# Design review: a nanobody against HapK

The starting design is a 115-residue nanobody modelled against HapK, a REDY-like protein from Pseudomonadota.

Target sequence: MTTVIVLFNLKPGVSVADYERFARETDLPIVNKLPSVNHFEVLRSTGLLGGGNAPFQYIEILRLKSLEALGNDVSSDTMKRVAAEFRKLADNPQFILTESVGAQQ

Starting design: EVQLVESGGGLVQAGESLRLSCAASGSLPNVYSMGWYRQPPGKQREGVAAIIFGLFENYAESVKGRFAISKANAKNTVYLQMNSLRPEDTAVYYCKVDKPSGSYWGQGTQVTVSS

Predicted structure:
């Protein structure tokens, strides 16, 4: 099982409302239905625990069956359109490949 | 197995441009990332730019707005257009390809930017 963490800020001029509408209505429903996806969620940062601004506005957690399976799913026309909408909203998103340190899965 | 051949490096003056190429061959199915890293003199190798799943471009902050990554799918070639070069861009530039099974690196091409 593979987890990808996506970190990003919104592009200049993109409103929170517009991005979160895309996330709720398009990104979350479609991506969570992909065969390769065990779990997908989008988190909005509300600040550092001790106060101040978090380094990223949004964190996505994408728990996958495998990267190979995801690669097959994202080649569809539907996923190409979803990805194109995301690219208009997110500024230089960072995709971080992770491996569990202590979990069995 | 993936083989990578970089080209396009050289010596240029600050403010000039270079275009790097990386031709990939071999076992290319399931490549999820193609991109560029660089190693400045006396420093650690650092990411420069990448194309992920053929859909998303990422850039290091130090090159954002000056460098552009692109891919010619028919040729399995990724390019790095480097504009407004600065002396701090001097480094060995490495092409990298990522598959679920592992990463593959080119041999590197030297870019030297003189003031």
């Amino acid at each position: 099982m593979t987890t990808v963490i996506v970190l990003f800020n919104l592009k200049p001029g993109v409103s929170v409302a517009d991005y979160e509408r895309f996330a709720r209505e398009t990104d979350l429903p479609i991506v969570n239905k992909l065969p390769s996806v065990n779990h997908f969620e989008v988190l909005r940062s509300t600040g550092l625990l001790g106060g101040g601004n978090a380094p990223f506005q949004y964190i996505e957690i994408l728990r996958l069956k495998s990267l190979e399976a995801l690669g097959n799913d994202v080649s569809s026309d539907t996923m190409k359109r979803v990805a194109a909408e995301f690219r208009k909203l997110a500024d230089n998103p960072q995709f971080i490949l992770t491996e569990s340190v202590g979990a069995q899965q | 197995e993936v083989q990578l051949v970089e080209s396009g490096g050289g010596l240029v003056q600050a403010g000039e441009s270079l275009r790097l190429s990386c031709a990939a061959s071999g076992s290319l199915p399931n490549v999820y990332s193609m991109g560029w890293y660089r190693q400045p003199p006396g420093k650690q190798r650092e990411g420069v730019a990448a194309i992920i799943f053929g859909l998303f471009e990422n850039y290091a902050e130090s090159v954002k707005g000056r460098f552009a990554i692109s891919k010619a799918n028919a040729k399995n070639t990724v390019y790095l257009q480097m504009n407004s070069l600065r002396p701090e861009d001097t480094a060995v530039y490495y092409c990298k390809v990522d598959k679920p099974s592992g990463s593959y690196w080119g041999q590197g091409t030297q870019v030297t930017v003189s003031s």

Numbering is sequential along each chain. All structures and outcomes come from comparing computed models, and none is measured.

In CDR2, binder F53 lies against target L70, G71 and V74, binder L55 against target V74, K80 and A83, and binder F56 against target A83, F86, R87 and F95. Binder I52 also meets target F95, while binder N58, Y59 and framework K64 make polar contacts with the target's D91–P93 loop. From CDR1 and CDR3, binder N30, Y32 and P100 sit around target L67 and E68.

Each mutant is compared with the parent sequence, the best design up to that point.

## N30S

The N30S mutant is predicted to bind about as strongly as the parent sequence. Asparagine packs against target E68 and hydrogen-bonds to it, whereas the shorter serine only grazes it. That bond appears to add little.

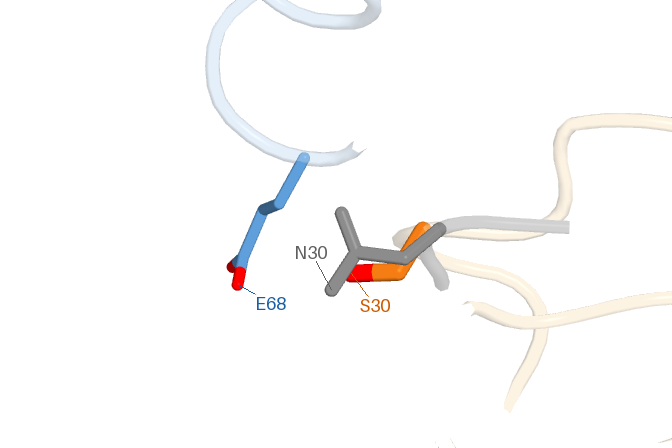
N30S beside target E68, with the old side chain gray, the new one orange and the target blue. Only one of the repeated predictions is pictured each time, with dashes for its possible hydrogen bonds; the text goes by what most predictions agree on, which may be fewer bonds.

## L55K

With L55K, predicted association is strongly disfavored. Leucine rests against target V74, K80 and A83, and its backbone hydrogen-bonds to target R87. The mutant cannot be placed reliably, perhaps because a charge is costly on this largely nonpolar patch flanked by basic residues.

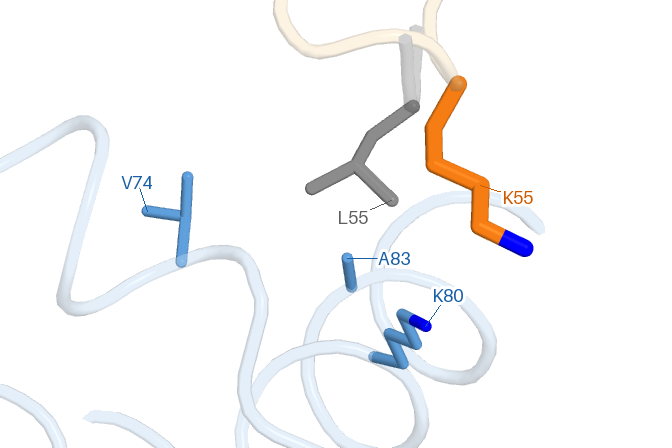
L55K with target V74, K80 and A83.

## P100M

The complex bearing P100M is predicted to be looser than that of the parent sequence. The compact CDR3 proline sits against target L67. A long methionine may fit poorly here, though there is no dependable pose to confirm it.

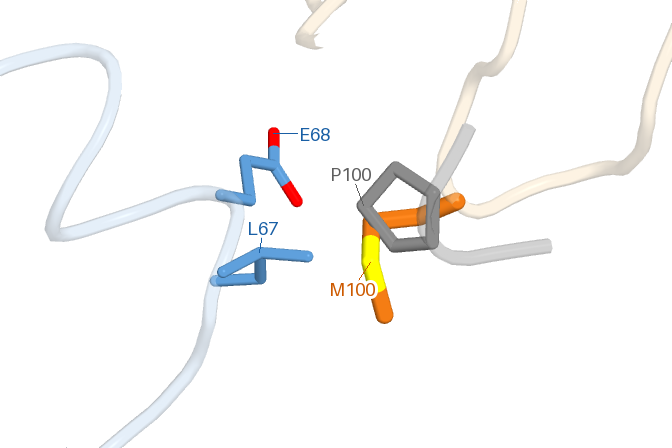
P100M with target L67 and E68.

## F53G

In the model, F53G seems very unfavorable to binding. Glycine removes the ring covering target L70, G71 and V74, and no convincing pose remains. Lost hydrophobic packing and a more flexible loop could both contribute.

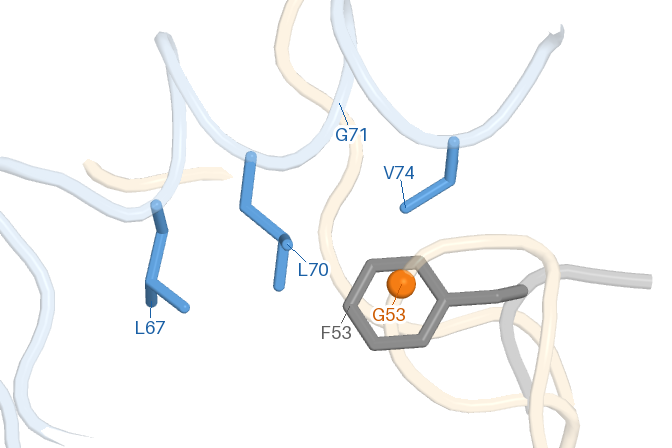
F53G with target L67, L70, G71 and V74.

## P100G

The P100G mutant is expected to bind about as well as the parent sequence. Glycine gives up target L67 and only brushes E68. Binder F53 trades target G71 for F95, and binder F56 gains target P93. The hydrogen bond from binder N30 to target E68 disappears, as does the salt bridge from binder K64 to target D91. These gains and losses may offset one another.

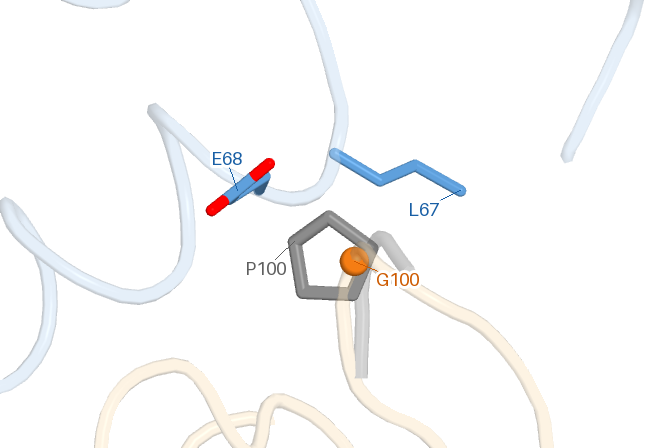
P100G with target L67 and E68, the old binder laid onto the new pose.

## Y59Q

For Y59Q, computed association is on par with the parent sequence. This CDR2 position hydrogen-bonds to target N92 through its backbone, and glutamine keeps that bond.

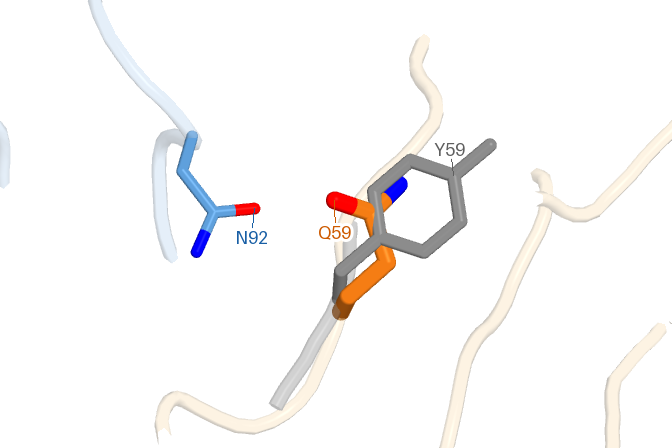
Y59Q with target N92.

## L55P

The modelled complex with L55P is far looser. Leucine's contacts with target V74, K80, A83 and R87 give way to an uncertain placement. Proline has less reach, lacks a backbone NH and constrains the loop, any of which could disrupt the fit.

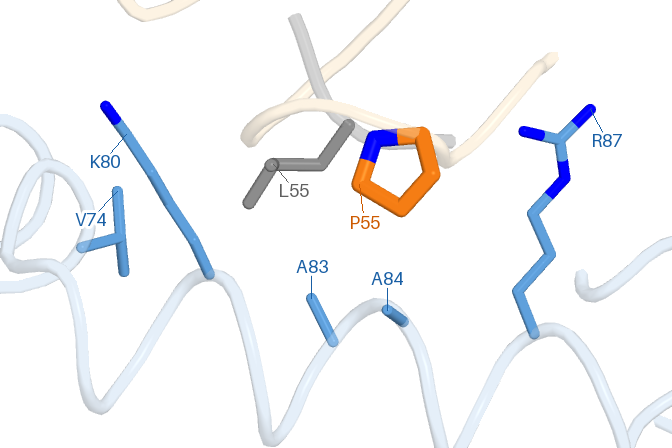
L55P with target V74, K80, A83, A84 and R87.

## F56N

F56N appears highly unfavorable to predicted binding. Phenylalanine nestles among target A83, F86, R87 and F95, while the mutant has no well-defined pose. A small polar amide is probably a poor substitute in these hydrophobic surroundings.

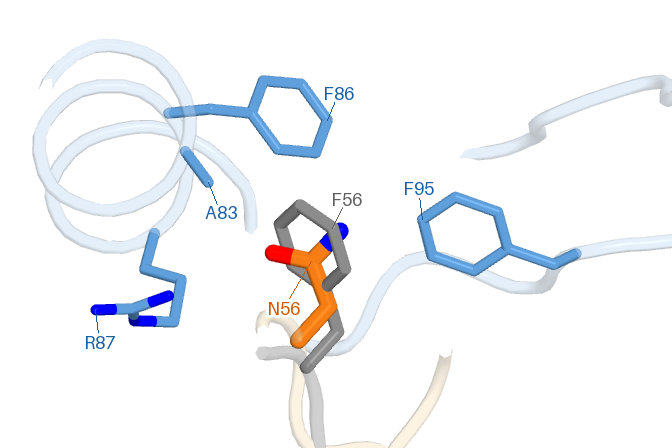
F56N with target A83, F86, R87 and F95.

## N30Y

Predicted binding of the N30Y mutant roughly matches the parent sequence. Tyrosine still leans on target E68 but loses the hydrogen bond. As with serine, this suggests the bond is dispensable.

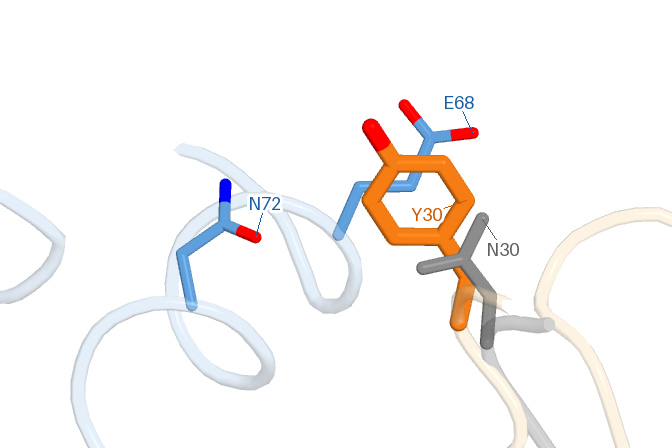
N30Y with target E68 and N72.

## Y59H

With Y59H, modelled association is about level with the parent sequence. The backbone bond to target N92 again survives, suggesting that the main chain matters more here than the side chain.

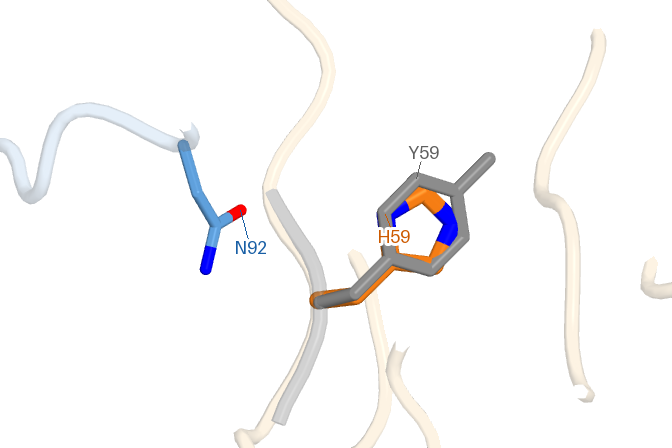
Y59H with target N92.

## L55F

The complex bearing L55F is expected to be looser. Phenylalanine is hydrophobic, but its rigid ring may not fit leucine's place against target V74, K80 and A83. The pose is too uncertain to tell, although the penalty is smaller than for lysine or proline.

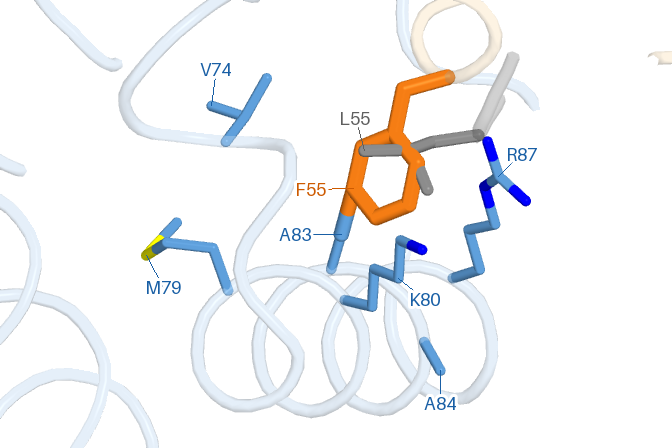
L55F with target V74, M79, K80, A83, A84 and R87.

## E57A

E57A seems favorable to binding in the model and is carried into the parent sequence. The CDR2 glutamate only skims target N92, and alanine just skims N92 and P93, so the contacts do not explain the gain. Removing a charge with no strong partner may lower the cost of shedding water.

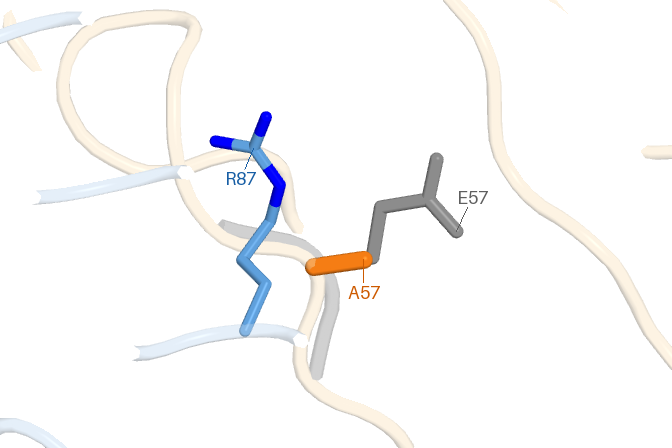
E57A with target R87.

## N58T

Added to E57A, N58T is predicted to strengthen binding and joins the parent sequence. Threonine keeps the hydrogen bond to the backbone of target P93 and adds one to Q94, in a target strand. The backbone of binder Y59 also gains a bond to target Q94, and binder P100 now rests against target E68. The extended polar network plausibly accounts for the gain.

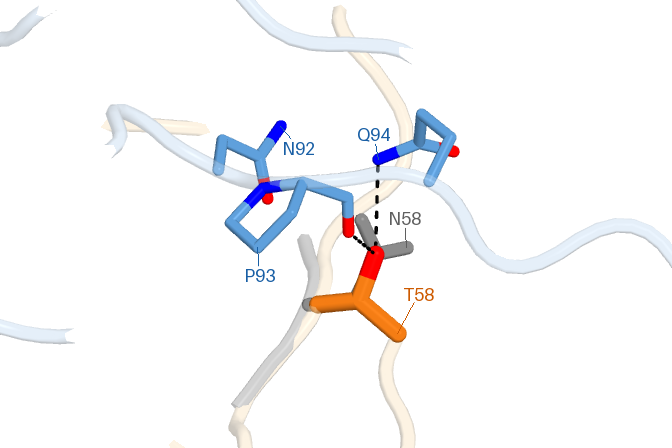
N58T with target N92, P93 and Q94.

## G54D

For G54D, predicted association is comparable to the parent sequence, and glycine stays. Neither residue makes lasting contact with the target from this CDR2 position, which may be why the charge is tolerated.

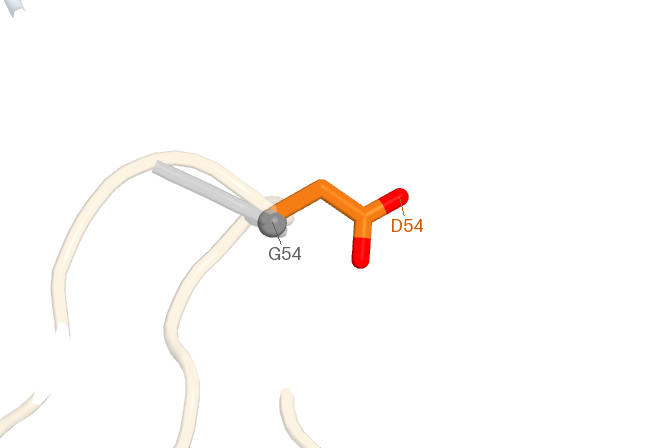
G54D, with no target residue close enough to be drawn.

## F53Y

The complex bearing F53Y is predicted to be tighter, and the change joins E57A and N58T in the parent sequence. The ring still covers target L70, G71 and V74, while the new hydroxyl hydrogen-bonds to the backbone of target L67. Binder P100 also regains contact with target L67. The benefit probably comes from adding a polar anchor without sacrificing packing.

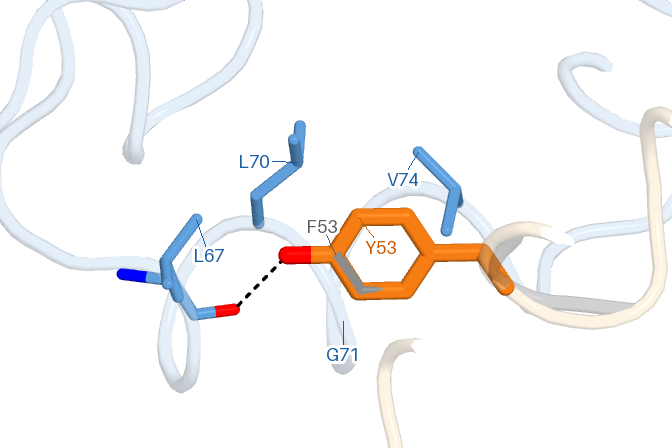
F53Y with target L67, L70, G71 and V74.

## Y53L

Y53L appears unfavorable to computed binding. Leucine keeps target L70 and V74 but loses G71 and the bond to the L67 backbone. Hydrophobicity alone seems insufficient, since a flat ring can lie close to a helix where glycine leaves room.

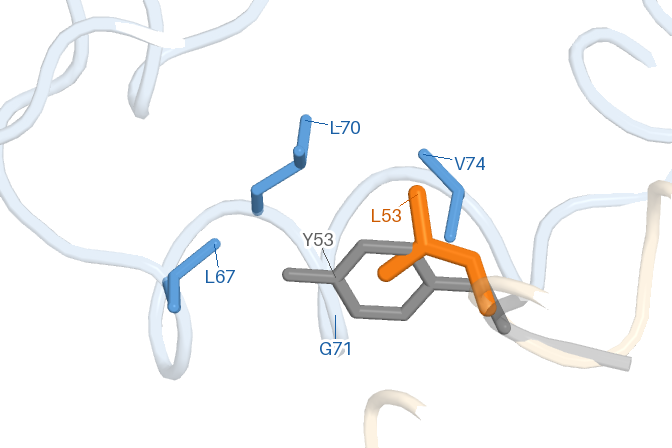
Y53L with target L67, L70, G71 and V74.

## F56L

The F56L mutant is predicted to bind about as strongly as the parent sequence and is not carried forward. Leucine keeps the contacts with target A83, F86, R87 and F95, and binder T58 picks up target F95. Taken with F56N, this suggests the site needs a hydrophobic side chain, aromatic or not.

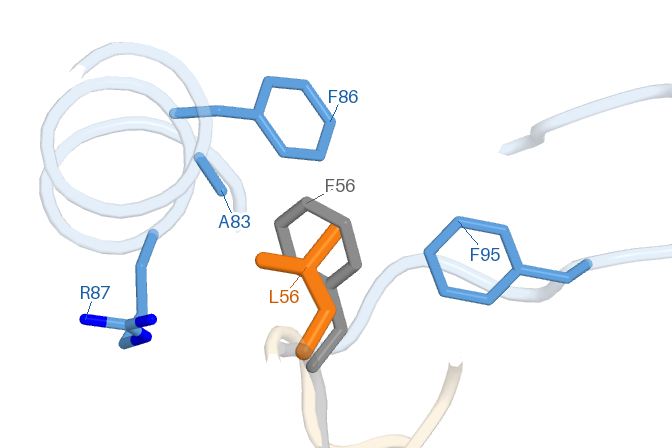
F56L with target A83, F86, R87 and F95.

## Y32F

With Y32F, expected association is on par with the parent sequence, which keeps tyrosine. The CDR1 ring stays on target L67 and adds E68, while binder P100 loses target L67. The hydroxyl appears to contribute little.

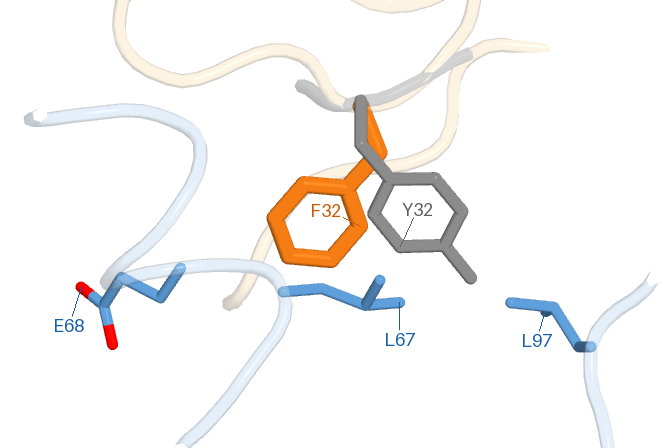
Y32F with target L67, E68 and L97.

## The final design: E57A, N58T and F53Y

The best design overall carries E57A, N58T and F53Y, all in CDR2. Its interface is modelled with confidence, and its predicted binding is far better than that of the starting design.

Final sequence: EVQLVESGGGLVQAGESLRLSCAASGSLPNVYSMGWYRQPPGKQREGVAAIIYGLFATYAESVKGRFAISKANAKNTVYLQMNSLRPEDTAVYYCKVDKPSGSYWGQGTQVTVSS

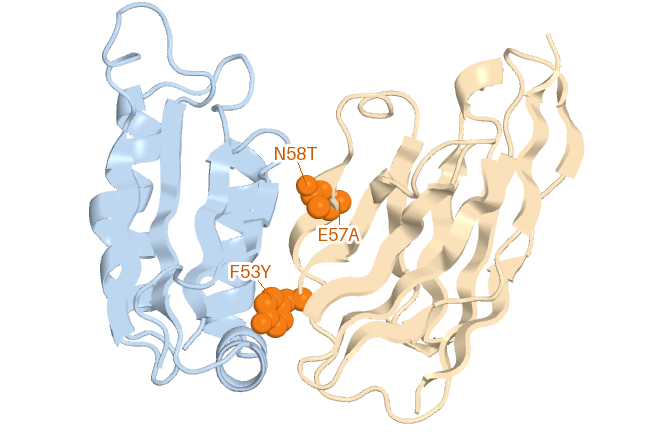
The final complex, with the target pale blue, the binder pale orange and the changed side chains as orange spheres.

## What HapK wants from a binder

The predictions favor a hydrophobic CDR2 core at binder positions 53, 55 and 56. Tyrosine does best at 53, covering the target helix around G71 and bonding to the backbone of target L67. Leucine does best at 55, where shape seems to matter as well as hydrophobicity. At 56, either phenylalanine or leucine suits the patch around target F86 and F95.

Beside this core, the models prefer alanine to glutamate at binder 57, and threonine at 58 for its bonds to target P93 and Q94. Binder 59 appears to work mainly through its backbone, and positions 30, 32 and 54 accept the changes tried without clear gain.

The predictions argue against removing the ring at binder 53, placing lysine, proline or phenylalanine at 55, or putting a small polar residue such as asparagine at 56. At binder 100, they favor proline or glycine over the longer methionine.